A helical minibinder against the addiction module toxin RelE

The starting design was a minibinder of 63 residues that laid two helices against a largely helical face of RelE, an addiction module toxin from Burkholderiales. All structures and binding outcomes described here were computed, not measured.

Target sequence: MKIVLKTKTFDRWARKIIGAIELCNAAREIERGVYEADLGGGVCKKRIPLPGQGKSGGIRTIVAKKNKEAIIFIVGREKSYPGSDFSNVEQEAATIIAKSFEKADRNRLRVLVRAGILKELNCNE

Starting binder sequence: NEEELRETLGLTAANQKMLAITQKRLKAVQEAARKDGIEIGASKSLIETLQELIEFFKAVAAQ

The binder's second helix set Leu46, Leu50, Leu53 and Phe56 along a mostly nonpolar strip running from the target's Val75 past Ile97 to Ile117. Beside them, binder Ser43, Ser45, Glu48, Thr49 and Glu52 made polar contacts. The first helix lay along the target from Val89 to Ser100.

Trial 1, p.Leu50Lys/p.Glu52Trp, replaced a binder leucine resting on target Ile97 and a glutamate paired with target Lys8. Predicted binding was far weaker, and the variant could not be placed reliably. Burying a lysine's charge may have been costly, although the tryptophan could also have been responsible.

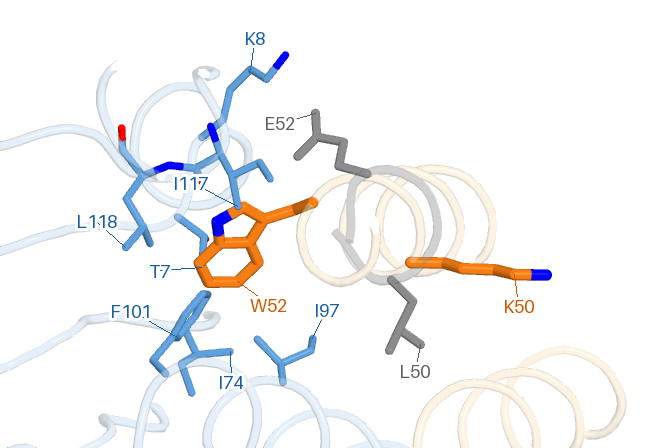
The p.Leu50Lys/p.Glu52Trp variant is overlaid on the earlier pose, with old side chains gray, new ones orange and target residues, including Lys8 and Ile97, blue. Each close-up shows one of several predicted models, with close polar atoms joined by dashes; the description keeps to bonds found in a majority of the models.

Trial 2 was p.Ala28Glu/p.Glu52Met. The alanine had grazed target Val89, and the glutamate had formed the salt bridge to target Lys8. Predicted binding was essentially unchanged, so the start remained the running best. Binder Glu28 found no lasting partner, while Met52 lay against target Lys8 and Ile117, perhaps making up for the lost ion pair with nonpolar contact.

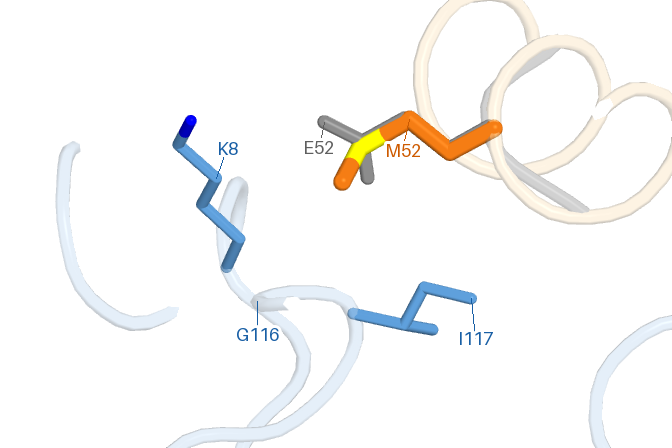
Edit p.Glu52Met is shown with target Lys8 and Ile117.

In trial 3, p.Arg34Glu/p.Glu52Met changed a loop arginine with no regular target partner, along with the glutamate facing target Lys8. This variant was expected to be a weaker binder. The methionine touched only target Lys8, the binder shifted, and its Asn15 lost a hydrogen bond to target Arg108. Since methionine had been tolerated before, the loop's charge reversal was the likelier cause.

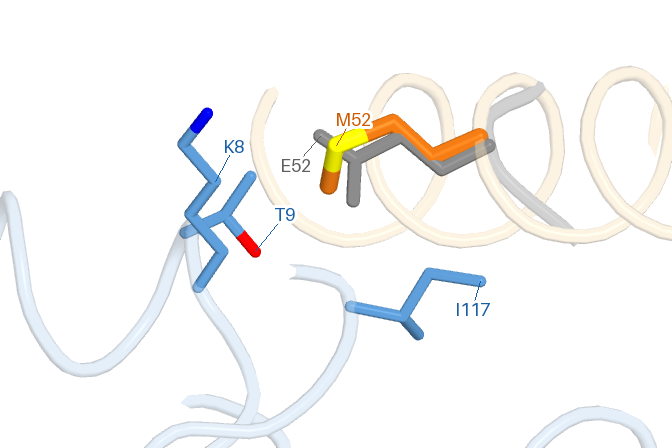
Target Lys8, Thr9 and Ile117 appear beside p.Glu52Met.

Trial 4, p.Leu46Tyr/p.Glu52Trp, altered the leucine seated among target Val75, Glu90, Ala93 and Ala94, and again the partner of target Lys8. The prediction was for much weaker binding, with no dependable placement. Tyrosine may have been too bulky for that seat, though the tryptophan shared with trial 1 remained a suspect.

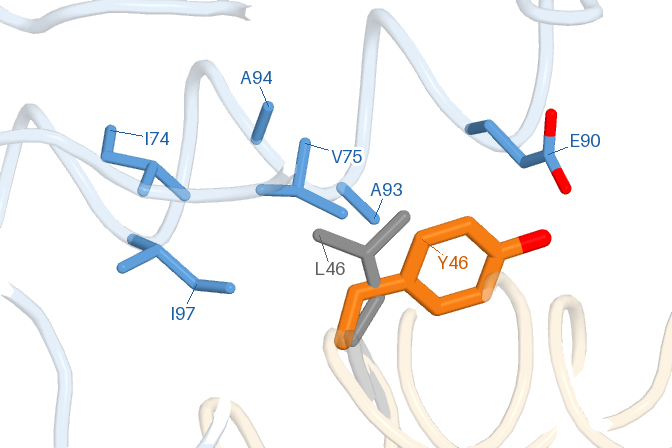
Edit p.Leu46Tyr is overlaid on the earlier pose near target Val75, Ala93 and Ala94.

Trial 5 introduced p.Ser43Arg/p.Phe56Glu. The serine had hydrogen-bonded to target Glu90, and the phenylalanine had covered target Arg108, Val111, Leu112 and Ile117. Predicted binding was weaker. Binder Arg43 formed a salt bridge with target Glu90, but Glu56 reached only target Ile117. Losing the ring from a nonpolar patch probably outweighed the new ion pair.

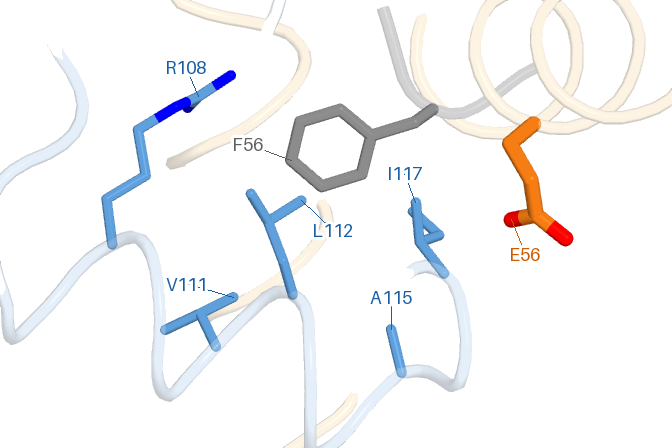
Edit p.Phe56Glu is shown with target Arg108, Val111, Leu112 and Ile117.

Trial 6, p.Arg25Glu/p.Phe56Arg, replaced that same ring and an arginine that lay across target Ala93 and Ile96 while pairing with target Glu92. A far weaker binder was predicted, and no trustworthy arrangement emerged. Both edits plausibly brought like charges together, near target Glu92 and Arg108 respectively.

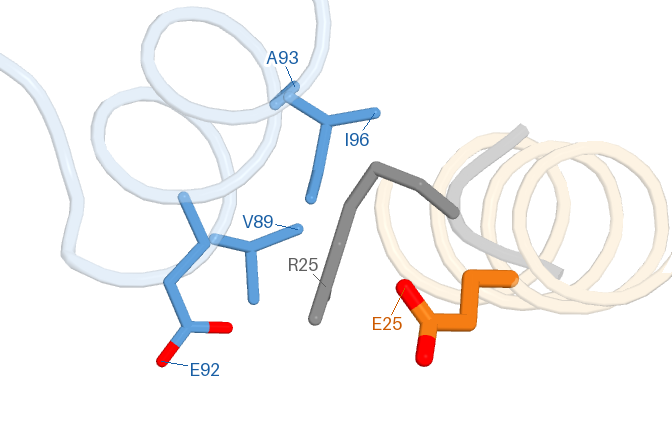
Edit p.Arg25Glu is overlaid on the earlier pose beside target Glu92, Ala93 and Ile96.

In trial 7, p.Ala28Glu/p.Ala42Gly changed alanines that respectively brushed target Val89 and rested on target Phe86. Binding was predicted to be weaker. Binder Gly42 only skimmed target Val75, Arg77 and Glu90, Glu28 hardly reached target Val89, and binder Phe57 left target Ser100. Reduced packing may have contributed, but neither edit was isolated.

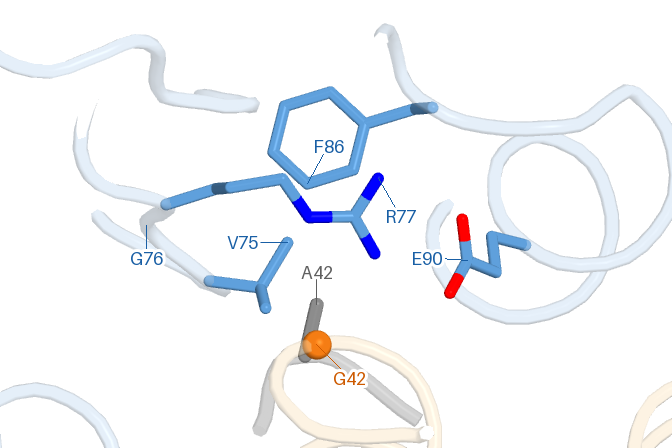
Target Val75, Arg77, Phe86 and Glu90 appear around p.Ala42Gly.

Trial 8 was p.Glu48Gln/p.Leu53Tyr. The glutamate had touched target Thr9 and paired with target Arg12, and the leucine had nestled among target Ile97, Ser100, Phe101 and Ile117. Predicted binding was much weaker, and the binder's position was uncertain. Crowding by tyrosine, loss of the salt bridge, or both could account for this.

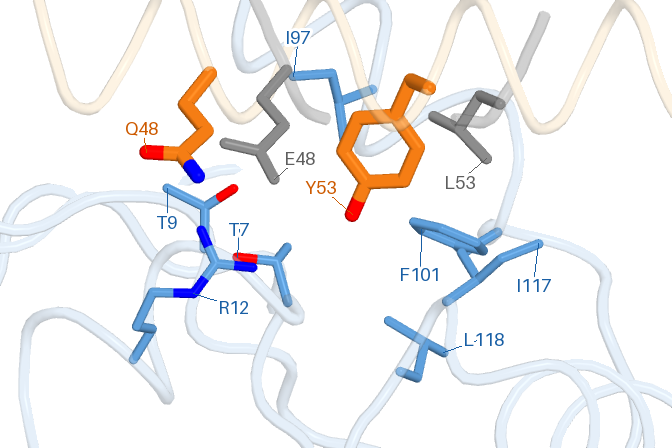
Edits p.Glu48Gln/p.Leu53Tyr are shown with target Arg12, Ile97 and Phe101.

Trial 9, p.Glu52Gln/p.Leu53Asp, replaced the same nestled leucine and the partner of target Lys8. The result was expected to be a far weaker binder and had no reliable placement. Aspartate probably paid heavily for shedding water in nonpolar surroundings.

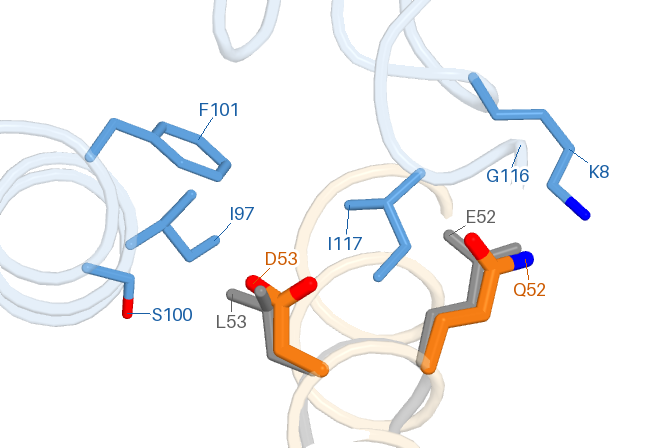
Edits p.Glu52Gln/p.Leu53Asp are overlaid on the earlier pose near target Lys8, Ile97 and Phe101.

In trial 10, p.Ser45Gly/p.Glu52Met changed a serine whose backbone contact with target Thr9 was a hydrogen bond, and the glutamate bridging to target Lys8. Predicted binding stayed about level, and the edits were not kept. The binder sat differently, however, with Gly45 hydrogen-bonded to target Arg77 and Met52 against target Thr9, Trp13 and Val75. The result therefore said little about the original arrangement.

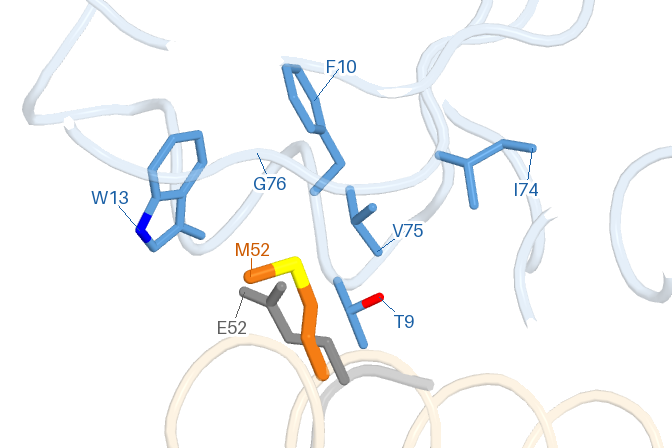
Edit p.Glu52Met appears with target Thr9, Trp13 and Val75, the old binder overlaid on the new pose.

Trial 11, p.Leu46Phe/p.Phe56Leu, swapped the leucine over target Ala93 and Ala94 with the phenylalanine over target Val111 and Leu112. Predicted binding was far weaker, leaving no dependable contacts to read. Both residues remained hydrophobic, which suggested that size and shape mattered too.

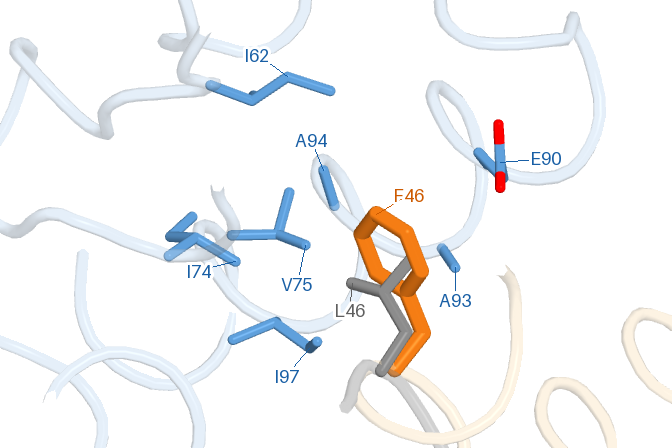
Target Val75, Ala93, Ala94 and Ile97 are drawn around p.Leu46Phe.

Trial 12, p.Ala32Ile/p.Ala42Ile, enlarged the alanines touching target Val89 and Phe86. A weaker binder was expected. Both isoleucines kept those partners, and binder Ile42 added target Val75, Arg77 and Glu90, but backbone hydrogen bonds to target Glu90 and Thr9 disappeared. The added bulk may have eased the second helix out of register with these partners.

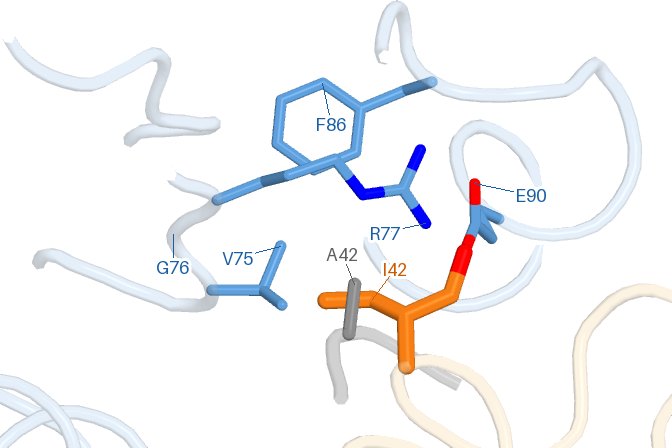
Edit p.Ala42Ile is shown with target Val75, Arg77, Phe86 and Glu90.

Trial 13 introduced p.Leu53Gln/p.Phe56Leu at the leucine beside target Phe101 and the ring over target Val111 and Leu112. Predicted binding was weaker. Binder Gln53 kept target Ile97 and hydrogen-bonded to target Ser100, while Leu56 touched only target Ile117. The new bond apparently did not repay the lost nonpolar contact.

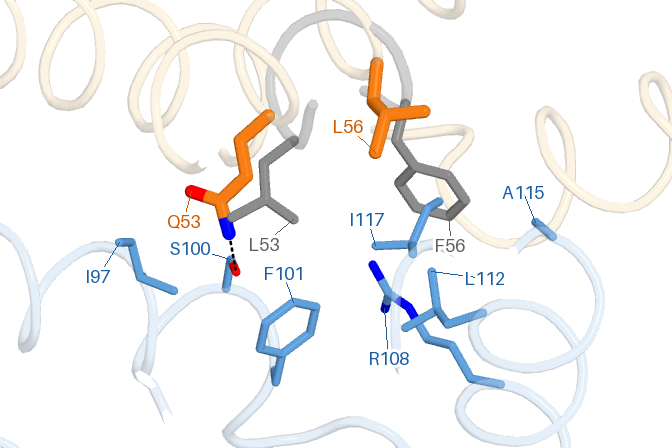
Edits p.Leu53Gln/p.Phe56Leu appear with target Ile97, Ser100, Phe101 and Ile117.

In trial 14, p.Leu46Trp/p.Phe56Gln replaced the leucine against target Ala93 and Ala94 and the ring against target Val111 and Leu112. Binding was predicted to be much weaker, and the complex could not be modelled with confidence. As with tyrosine and phenylalanine, a ring at binder position 46 may not have fitted, although each had come with another edit.

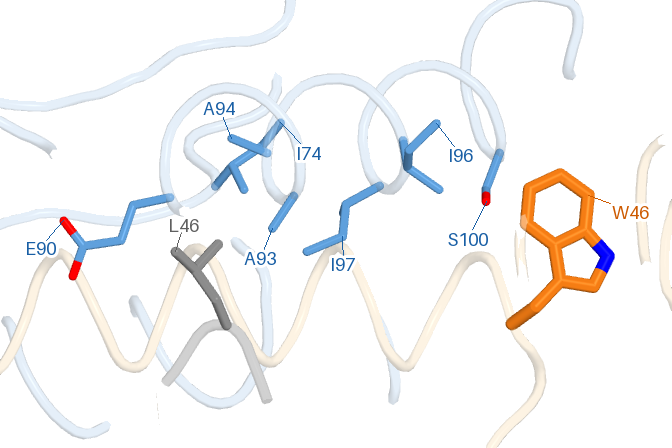
Edit p.Leu46Trp is overlaid on the earlier pose near target Glu90, Ala93 and Ala94.

Trial 15, p.Arg25Leu/p.Ser45Glu, changed the arginine paired with target Glu92 and the serine bonded to target Thr9. The variant was expected to be a weaker binder. Leucine preserved the packing against target Glu92, Ala93 and Ile96 without the salt bridge, and glutamate touched target Thr9 without the backbone bond. Either polar loss could have mattered.

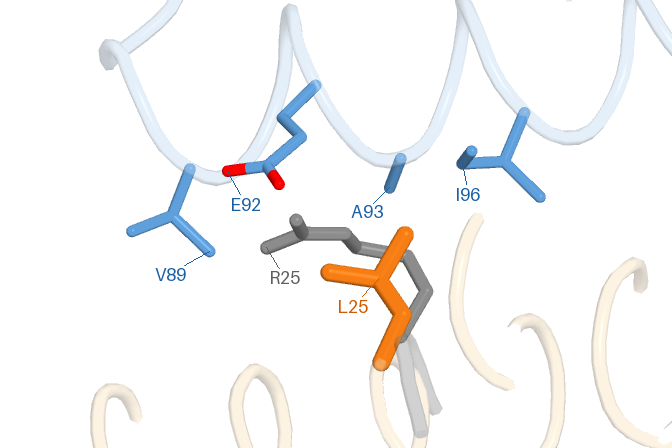
Target Glu92, Ala93 and Ile96 are drawn beside p.Arg25Leu.

Trial 16, p.Ala42Gly/p.Ser43Leu, changed the alanine on target Phe86 and the serine bonded to target Glu90. Predicted binding was stronger, and this variant replaced the start as the running best. Binder Leu43 lay against target Glu90, while Gly42 made only glancing contact. On the first helix, Leu11 and Asn15 now met target Ser100, and Met18 moved to target Glu92. Leucine may have suited the glutamate's nonpolar stem, with glycine allowing it room, but the gain belonged to the pair.

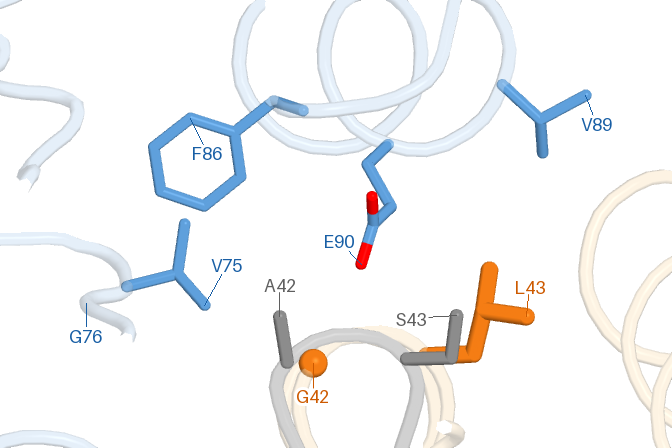
Edits p.Ala42Gly/p.Ser43Leu are shown with target Val75, Phe86 and Glu90.

Trial 17 added p.Gly37Tyr/p.Ser45Asn to that design. The glycine had no consistent target partner, and the serine still had its backbone bond to target Thr9. Predicted binding was far weaker than for the running best. Binder Tyr37 reached target Ser87, and Asn45 touched target Thr9 without the bond. The binder shifted and lost its newly gained first-helix contacts, possibly to accommodate the tyrosine.

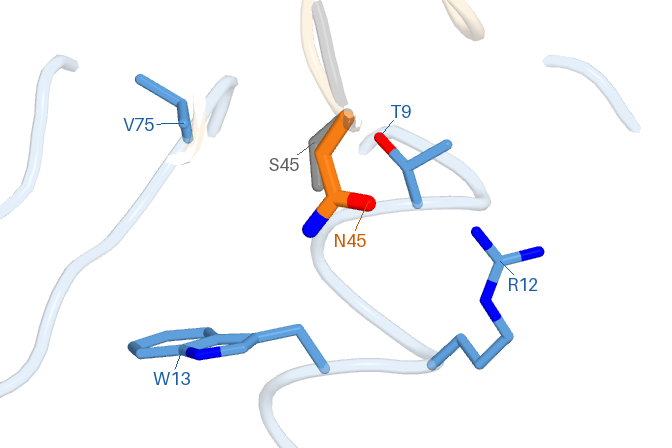
Edit p.Ser45Asn is shown with target Thr9, Arg12 and Trp13.

Trial 18, p.Lys35Pro/p.Ser45Asn, changed a loop lysine with no lasting target contact and the same serine at target Thr9. This was expected to be a far stronger binder, and it became the running best. Binder Asn45 both lay against target Thr9 and kept the backbone bond. Pro35 stayed off the target, but nearby binder Ile38 met target Arg77, and Glu39 hydrogen-bonded to target Ser87. Proline restricts the backbone and may have organized the start of the second helix. The contrast with trial 17 suggested that asparagine's effect depended on its companion.

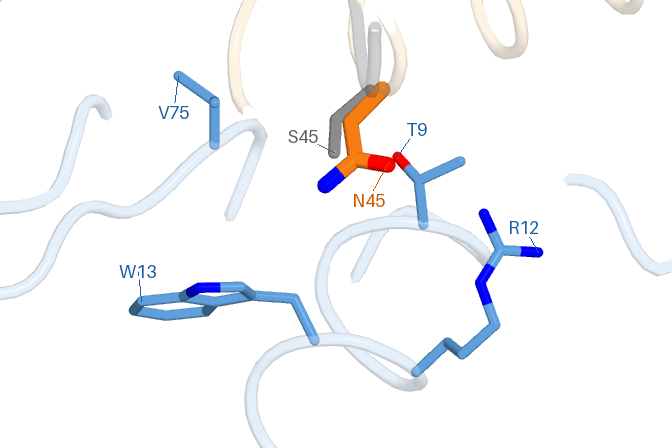
Target Thr9, Arg12 and Trp13 appear beside p.Ser45Asn.

Trial 19, p.Asn45Gly/p.Leu50Ile, changed the asparagine at target Thr9 and the leucine on target Ile97. Predicted binding was about the same, and the running best stood. Glycine retained the backbone bond, and isoleucine still touched target Ile97. The asparagine side chain thus seemed dispensable here, unless isoleucine had offset its loss.

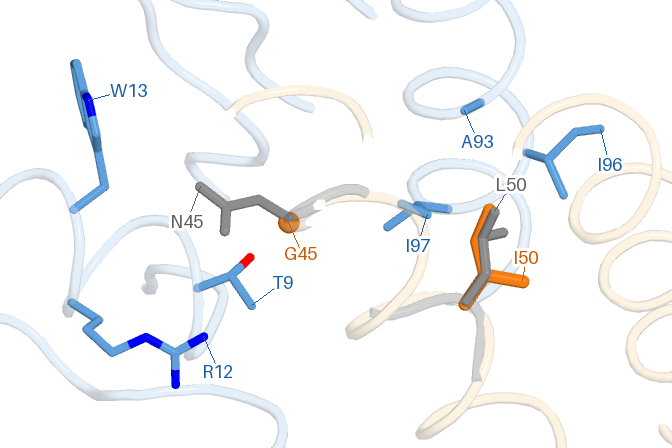
Edits p.Asn45Gly/p.Leu50Ile are shown with target Thr9 and Ile97.

The overall best was the design from trial 18, carrying p.Lys35Pro/p.Ala42Gly/p.Ser43Leu/p.Ser45Asn. Its predicted binding was far stronger than that of the start, and its interface was modelled with confidence.

Final binder sequence: NEEELRETLGLTAANQKMLAITQKRLKAVQEAARPDGIEIGGLKNLIETLQELIEFFKAVAAQ

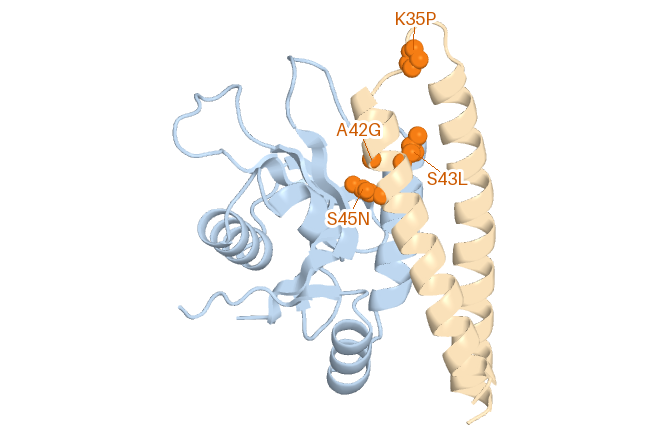
The whole final complex is shown with the target pale blue, the binder pale orange and side chains that differ from the start as orange spheres.

The predictions favored a binder that kept its nonpolar row: Leu46 against target Val75, Ala93 and Ala94, leucine or isoleucine at position 50 against target Ile97, Leu53 beside target Phe101, and Phe56 over target Val111, Leu112 and Ile117. Around this row, the best design retained hydrogen bonds from positions 45 and 49 to target Thr9, and salt bridges from Glu48 and Glu52 to target Arg12 and Lys8, although methionine could sometimes stand in at 52. Predicted gains came near the start of the second helix, from Gly42 with Leu43 and from Pro35 with Asn45.

Because edits came in pairs, individual liabilities remained inferences. On the binder, the predictions disfavored designs with an aromatic ring at 46, lysine at 50, tryptophan at 52, polar or charged side chains at 53, loss of the ring at 56 or the arginine at 25, or added bulk at 37 or 42.